# Mutations in a minibinder against a nucleoside 2-deoxyribosyltransferase

The starting design is a 74-residue minibinder that lays two helices against nucleoside 2-deoxyribosyltransferase from *Sorangium cellulosum*.

Target sequence: MKLYVASSWRNAYQPSVILALRDAGHDVYDFRHPGEGEHGFSWSEIDPDWQRWSVDEFRRGLRHRLAHHAFNRDYKALEWCDGCVLVLPSGMSAHLEAGWCAGRGKLVVVYAPELREAELMYKLFDYGDATPLHRDLNEVISQIEETYRRGLTT

Starting binder sequence: NSFSSEEDKKLRRDLIVILVPPYEAAYEAVKAEIRKDKELSPETQNALVDEAYRRAEEAMLRDLDEEVARRRRQ

The predicted pose of the binder on its target:
């Protein structure tokens, strides 16, 4: 399957998830390593003082060429993917990406090696009879493969 | 695929969770040293970081293959 891996930039589990999914034979988009010569986005590339931005400054930052480029790269991958793997713990960006995928009817599987809060809205990721949220990476991969097999056999 | 390989797949995935973090840490250390080098252009820094990433992945995959083979003989 074509998979988008959504996580916070510094998520400690993300590199293991990327490798395990690729080792299982999936095409995986890693926003930290999006392609040759390309690297992930940081607001500090636009303004080193970005953390003190007002709302107006943030709105202008969203219009910057570097922000447009970084967004378009990730958005193309979101459109391209057949499913999303959300790696917890993660912040707003990863949850927005996963939510967008779920809203498009795409599979979202949650890898939760540690769960820090109970969030009802994870039910957006319910898929048929499954609640695809797992502590074990093997269960995440099994869910992806089971869902794919069901799509092929129906 | 064949059910005979399912236990090998599970073992390999369990080992990925254990083995990847040290290689990620080593890569991040090399990346940090490359990013500090003011004599390098941003393009050269990026190319060196990409090469460091590929080398770390190759080393990790070799060690993973070796550890899987070792565990299978037991």
């Amino acid at each position: 399957m074509k998979l988008y891996v959504a996580s916070s930039w510094r998520n400690a589990y993300q590199p293991s998830v990327i490798l395990a999914l690729r080792d299982a034979g999936h095409d995986v988009y890693d926003f930290r390593h999006p392609g040759e010569g390309e690297h992930g986005f940081s607001w500090s590339e636009i303004d080193p003082d970005w953390q003190r931005w007002s709302v107006d400054e943030f709105r202008r930052g969203l219009r910057h060429r570097l922000a447009h480029h970084a967004f378009n790269r990730d958005y193309k991958a979101l459109e391209w993917c057949d499913g999303c793997v959300l790696v917890l713990p993660s912040g707003m960006s990863a949850h927005l990406e996963a939510g967008w995928c779920a809203g498009r009817g795409k599979l979202v599987v949650v890898y939760a090696p540690e769960l820090r809060e109970a969030e009802l809205m994870y039910k957006l990721f319910d898929y048929g009879d499954a609640t695809p949220l797992h502590r074990d990476l093997n269960e995440v991969i099994s869910q992806i493969e089971e869902t794919y097999r069901r799509g092929l056999t129906t | 695929n064949s059910f005979s390989s399912e236990e090998d797949k599970k073992l390999r995935r369990d080992l990925i969770v254990i083995l990847v973090p040290p290689y990620e840490a080593a890569y991040e250390a090399v990346k940090a040293e490359i990013r500090k080098d003011k004599e390098l252009s941003p393009e050269t820094q990026n190319a060196l970081v990409d090469e460091a990433y590929r080398r770390a992945e190759e080393a990790m995959l070799r060690d993973l293959d070796e550890e899987v083979a070792r565990r299978r003989r037991q």

The binder's first helix runs from target Asn138 and Glu145, across the helix bearing Pro15, Leu19 and Asp23, to loop residues Arg32 and His33. Its second helix meets target Leu19 and the loop from His33 to His39.

All structures and binding changes described here are computed, not measured. Each variant is built on and compared with the incumbent, the best design so far. Mutations are always in the binder, and target residues are marked as such.

## Ile16Leu/Glu24Tyr

Ile16 rests against target Ser16, Leu19 and Ala20, while Glu24 touches target Pro15 and forms a salt bridge with Arg32. The variant is predicted to bind worse. Leu16 stays in the same patch, but Tyr24 meets target Arg32 without a complementary charge, and binder Met60 and Leu61 lose target Leu19. Either loss could contribute.

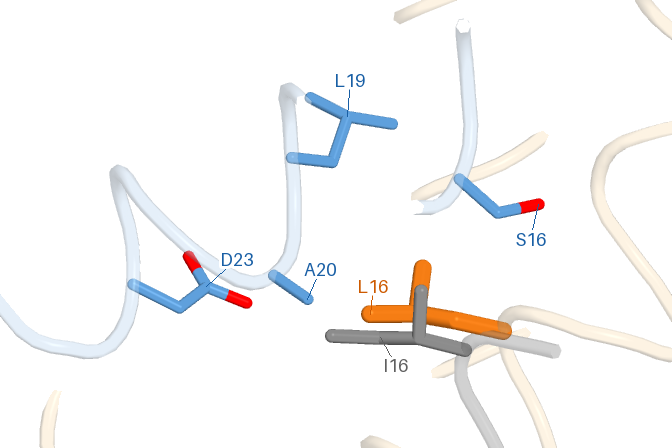
Ile16Leu beside target Ser16, Leu19, Ala20 and Asp23, with the old side chain gray, the new one orange and target residues blue. Throughout, dashed lines are the polar contacts of just the one model drawn; the description keeps to bonds found in a majority of the models.

## Arg13Lys/Glu24Leu

Arg13 lies against target Asn138 and Ile141 and pairs with Glu145; Glu24 pairs with target Arg32. Predicted affinity is far lower. The binder has no reliable placement, so its contacts cannot be read. Disturbing two widely separated salt bridges at once may be the cause.

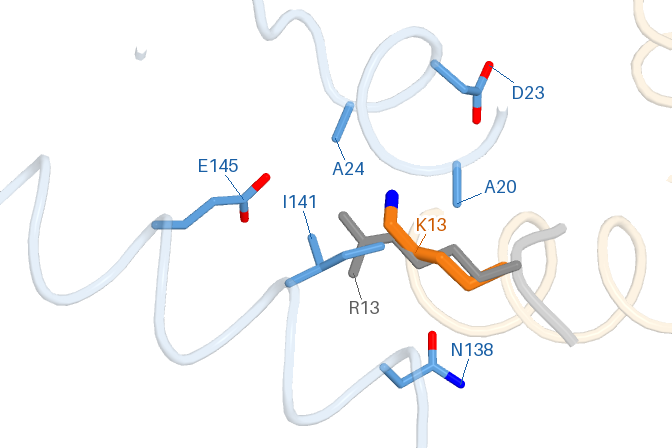
Arg13Lys with target Asp23, Asn138, Ile141 and Glu145.

## Lys10Thr/Arg13Lys

Lys10 grazes target Asn138, beside the salt bridge from Arg13 to target Glu145. Predicted affinity decreases. Thr10 remains peripheral, and Lys13 keeps target Asn138 and Ile141 but loses the bridge. Lysine preserves the charge, so arginine's longer reach and broader charged group may matter.

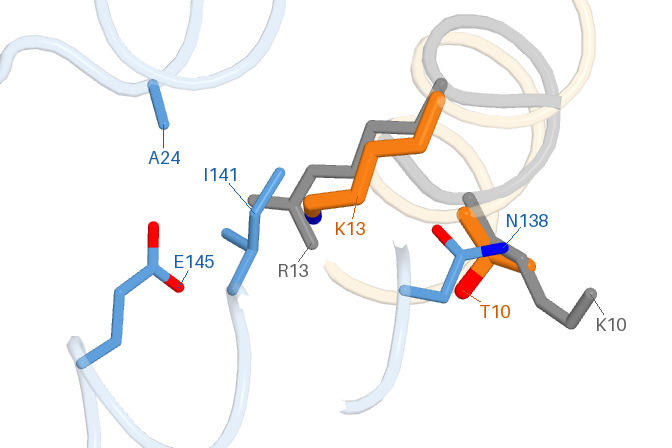
Arg13Lys and Lys10Thr near target Asn138, Ile141 and Glu145.

## Glu39Ser/Met60Thr

Glu39, in the binder's connecting loop, has no stable target partner; Met60, in the second helix, touches target Leu19. Predicted affinity is much higher, and this variant becomes the incumbent.

Ser39 remains off the interface, and Thr60 keeps the Leu19 contact. Binder Ile16 now reaches target Asp23, Val20 reaches target Leu19, and Tyr53 hydrogen-bonds to target Arg22. Binder Asp14 also moves clear of the like-charged target Asp136. The smaller threonine may let both helices settle closer, although the two mutations are not tested separately.

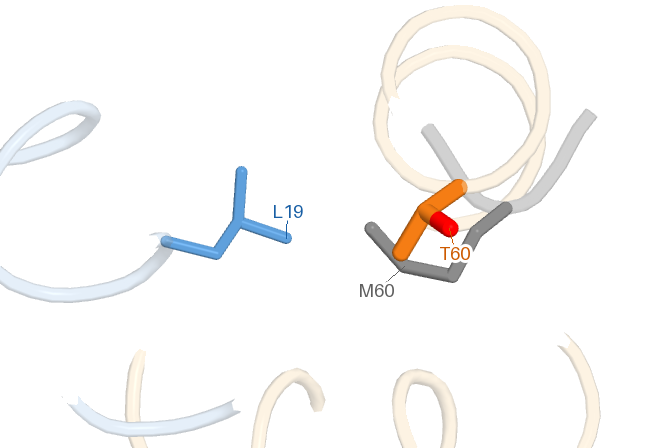
Met60Thr beside target Leu19.

## Arg12Lys/Arg13Glu

Arg12 and Arg13 form salt bridges with target Asp23 and Glu145, respectively. The mutations are predicted to impair binding severely. No dependable binding mode emerges. Glu13 would bring a negative charge toward target Glu145, a plausible repulsion, while Lys12 shortens the neighbouring positive side chain.

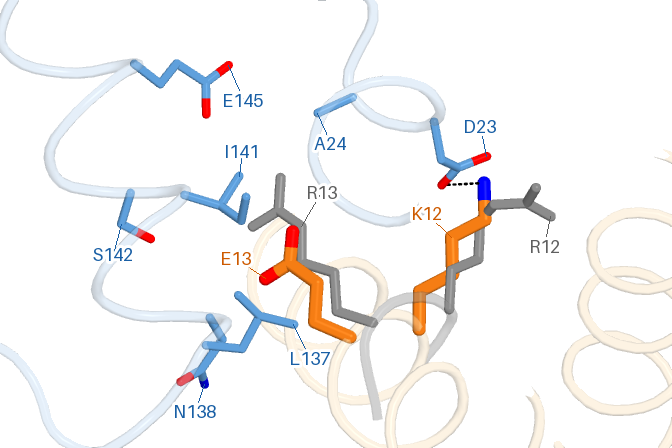
Arg13Glu and Arg12Lys with target Asp23, Asn138, Ile141 and Glu145.

## Glu24Val/Glu57Ala

Glu24 pairs with target Arg32, while Glu57, on the second helix, pairs with target Arg22 and touches Leu19. The variant is predicted to bind much worse. The binder adopts a different pose, with Val24 against target Ala12 and Tyr13 and Ala57 against target Pro15. The two salt bridges probably help fix its orientation.

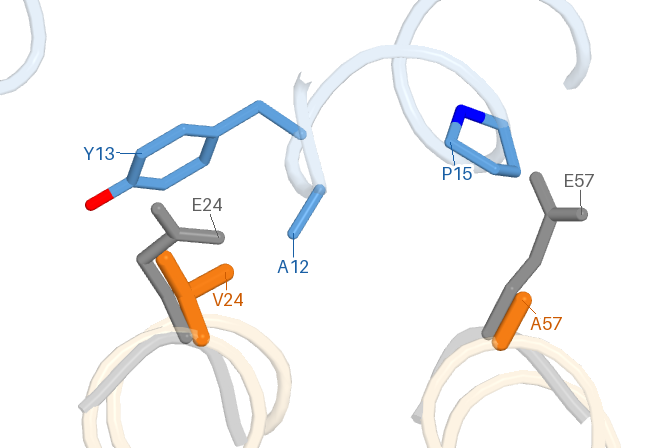
Glu24Val and Glu57Ala near target Ala12, Tyr13 and Pro15, with the old binder laid onto the new pose.

## Lys10Gln/Arg12Leu

Lys10 only brushes target Asn138, whereas Arg12 pairs with target Asp23. Predicted affinity decreases sharply, and the binder's position becomes uncertain. Leucine cannot complement an aspartate's charge, making Arg12Leu the likelier cause.

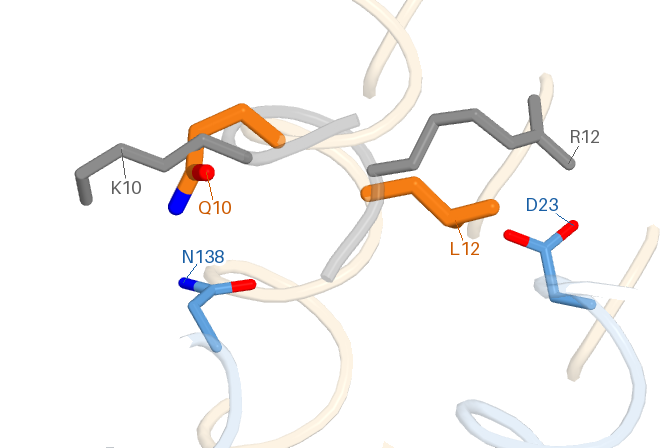
Arg12Leu and Lys10Gln with target Asp23 and Asn138.

## Ile16Val/Asn46Leu

Ile16 contacts target Ser16, Leu19, Ala20 and Asp23; Asn46 skims target Gly37 and His39. Predicted affinity is lower. Leu46 lies against target Gly37 and Glu38, but Val16 loses target Leu19 and Asp23. One carbon shorter than isoleucine, valine may underfill this patch.

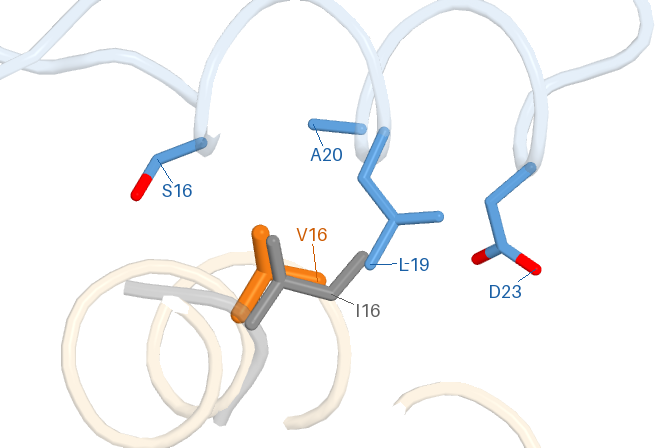
Ile16Val with target Ser16, Leu19, Ala20 and Asp23.

## Lys10Pro/Ile16Met

Lys10 sits at the edge of the site near target Asn138, and Ile16 occupies the central patch around target Leu19. This pair is predicted to bind far worse. Met16 keeps the patch and Pro10 makes a backbone hydrogen bond to target Asn138. However, binder Arg13, Val20 and Tyr53 lose target Glu145, Leu19 and Arg22, respectively. Proline may distort the helix, or flexible methionine may seat it differently.

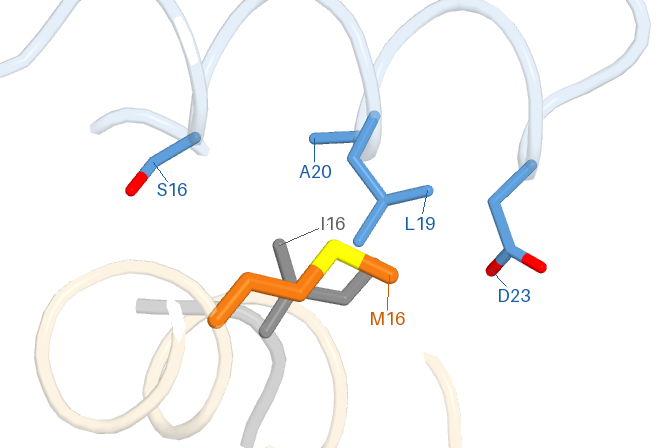
Ile16Met with target Ser16, Leu19, Ala20 and Asp23.

## Tyr27Glu/Asp50Asn

Tyr27 leans on target His33, and Asp50 hydrogen-bonds to the backbone of target Gly37. Predicted affinity is essentially unchanged, and the incumbent stays. Glu27 hardly reaches His33, but binder Lys31 gains a hydrogen bond to it, and Asn50 bonds to the backbone of target Gly35. The target loop seems to accept alternative polar partners.

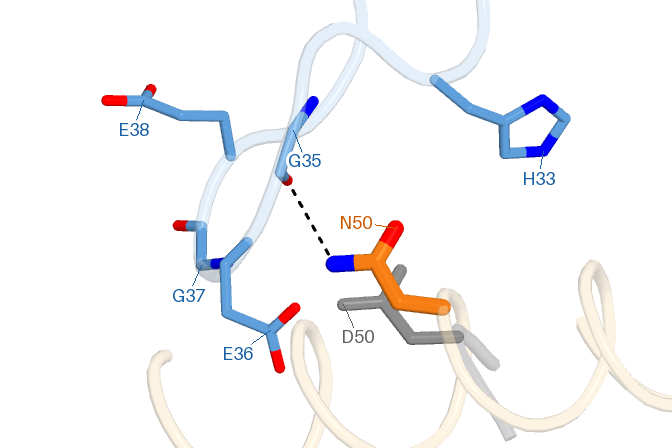
Asp50Asn beside the target loop from His33 to Glu38.

## Glu24Leu/Glu28Arg

Both glutamates form salt bridges with target Arg32. The mutations are predicted to impair binding. Leu24 retains only target Pro15, and Arg28 places a positive charge near Arg32; binder Val20, Asp50 and Tyr53 also lose contacts. Exchanging two attractions for a repulsion likely explains the decline.

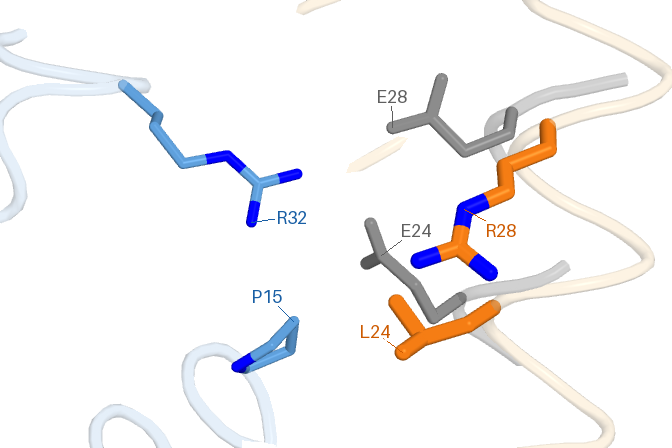
Glu24Leu and Glu28Arg with target Pro15 and Arg32.

## Arg12Tyr/Glu57Gln

Arg12 pairs with target Asp23, and Glu57 with target Arg22, beside Leu19. Predicted affinity is much lower. Tyr12 lies against Asp23 and Gln57 scarcely meets Arg22, so both salt bridges disappear, as does binder Tyr53's bond to Arg22. Neutral polar groups appear to be poor substitutes for this pair of charges.

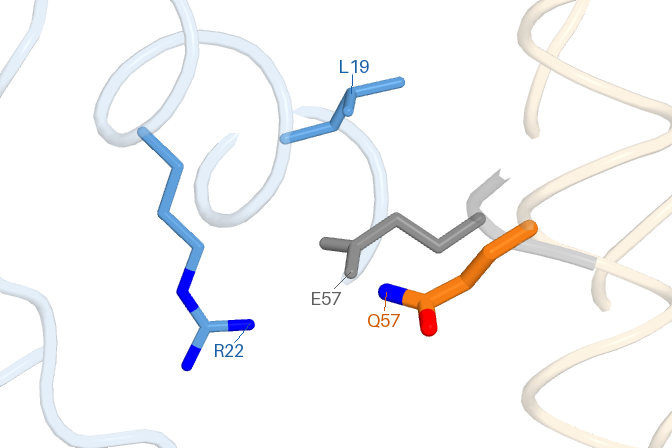
Glu57Gln with target Leu19 and Arg22.

## Lys10Leu/Glu57Phe

Lys10 makes marginal contact with target Asn138; Glu57 touches target Leu19 and pairs with Arg22. The variant is predicted to bind worse. Leu10 now rests on Asn138, and Phe57 covers Leu19 and Arg22. The added nonpolar contact apparently does not repay the lost salt bridge.

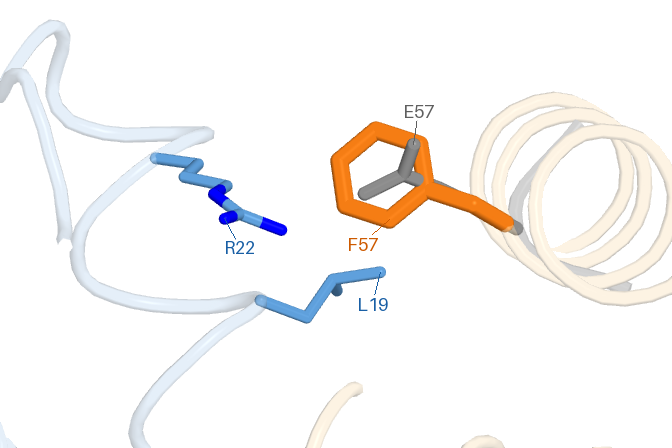
Glu57Phe with target Leu19 and Arg22.

## Lys10Thr/Ile16Leu

Lys10 is just within reach of target Asn138, and Ile16 spans target Ser16, Leu19, Ala20 and Asp23. Predicted affinity decreases. Thr10 contacts Asn138, Leu16 loses target Ser16, and binder Asp14 again approaches target Asp136. Isoleucine's branching may fit better, though the contact changes are modest.

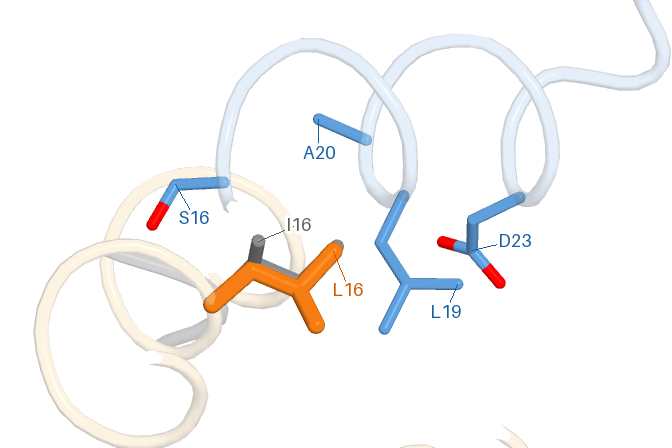
Ile16Leu with target Ser16, Leu19, Ala20 and Asp23.

## Glu28Leu/Leu61Ser

Glu28 pairs with target Arg32, and Leu61 sits against target Leu19. Predicted affinity is lower. Neither replacement holds a target contact. Binder Glu57 and Thr60 also lose Leu19, and Tyr53 loses target Arg22, suggesting that Leu61 helps keep the second helix seated. The missing salt bridge may add to the cost.

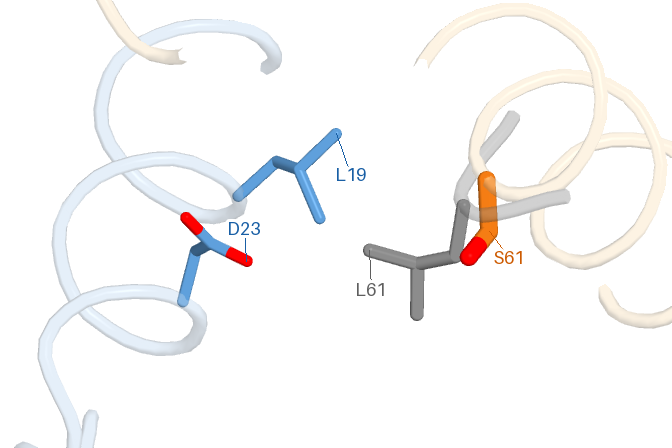
Leu61Ser with target Leu19 and Asp23.

## Asp14Glu/Ala47Leu

Asp14 hydrogen-bonds to target Asn138, while Ala47, in the second helix, has no lasting target contact. The pair is predicted to improve binding and is carried forward in the new incumbent. Neither new side chain steadily touches the target. Instead, binder Arg13 hydrogen-bonds to Asn138, and binder Asn46 lies against target Gly37 and bonds to its backbone. The benefit appears indirect, and the contacts do not show which mutation supplies it.

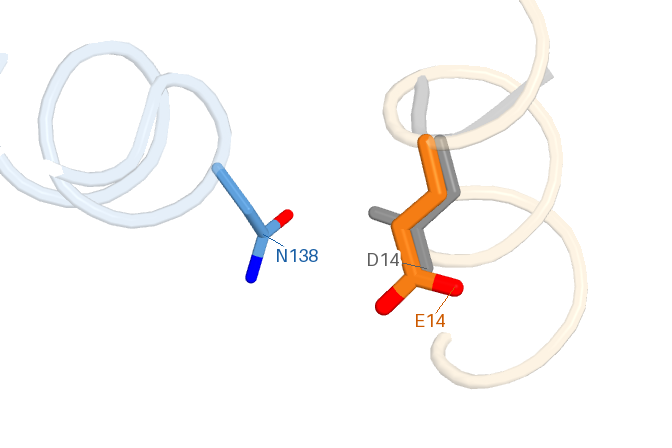
Asp14Glu near target Asn138.

## Lys10Asn/Glu28Tyr

In the incumbent, Lys10 rests on target Asn138 and Glu28 pairs with target Arg32. The variant is predicted to bind worse. Asn10 hydrogen-bonds to Asn138, Tyr28 to Arg32, and binder Tyr53 to target Asp30. These bonds seem not to make up for the salt bridge.

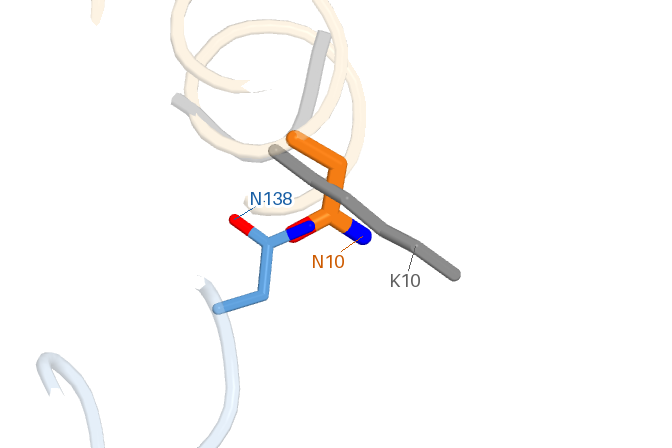
Lys10Asn beside target Asn138.

## Val17His/Val20His

Val17 lightly contacts target Ser16 and Leu137; Val20 sits against target Pro15, Ser16 and Leu19. Predicted affinity decreases. His17 reaches target Tyr111 and Leu137, hydrogen-bonding to the former, while His20 loses Ser16. Larger polar rings may suit these largely nonpolar surroundings less well than valine.

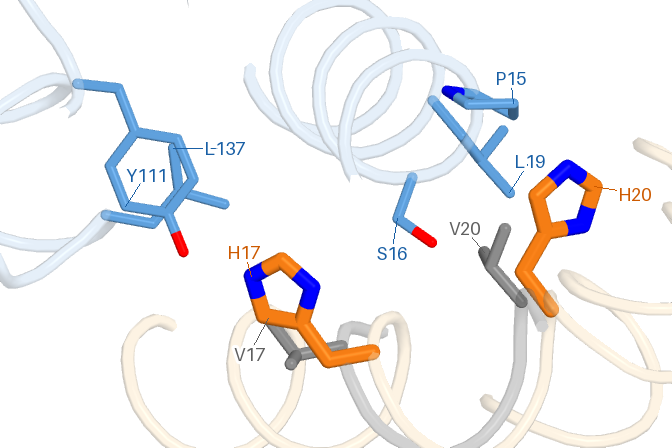
Val20His and Val17His with target Pro15, Ser16, Leu19, Tyr111 and Leu137.

## The final design

The best design overall carries Asp14Glu/Glu39Ser/Ala47Leu/Met60Thr. It is predicted to bind far better than the starting design, with a confidently modelled interface.

Final binder sequence: NSFSSEEDKKLRRELIVILVPPYEAAYEAVKAEIRKDKSLSPETQNLLVDEAYRRAEEATLRDLDEEVARRRRQ

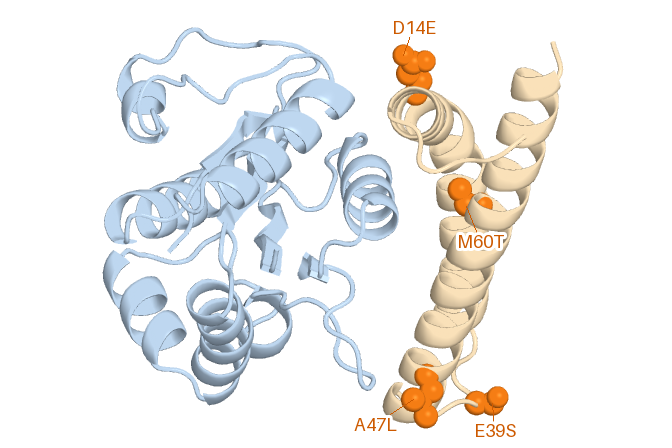
The final complex, with the target pale blue, the binder pale orange and side chains that differ from the start as orange spheres.

## What the target wants from a binder

Because every variant changes two residues, preferences at single positions are inferences. The predictions favor a compact, mostly nonpolar centre around target Leu19, formed by binder Ile16, Val20, Thr60 and Leu61. Isoleucine is preferred at 16, where variants with valine, leucine or methionine all fare worse.

Around that centre, they favor matched charges: binder Arg12 and Arg13 opposite target Asp23 and Glu145, Glu24 and Glu28 opposite target Arg32, and Glu57 opposite target Arg22, supported by a hydrogen bond from binder Tyr53. Binder positions 27 and 50, facing the target loop, appear more tolerant of polar substitutions. Glu14, Ser39 and Leu47 accompany the predicted gains without steady target contacts of their own.

The predictions argue against neutralizing or reversing the paired charges, shortening Arg13 to lysine, and placing proline at 10, histidines at 17 and 20, or serine at 61. Above all, they favor keeping the salt bridges over trading them for extra nonpolar contacts or neutral hydrogen bonds.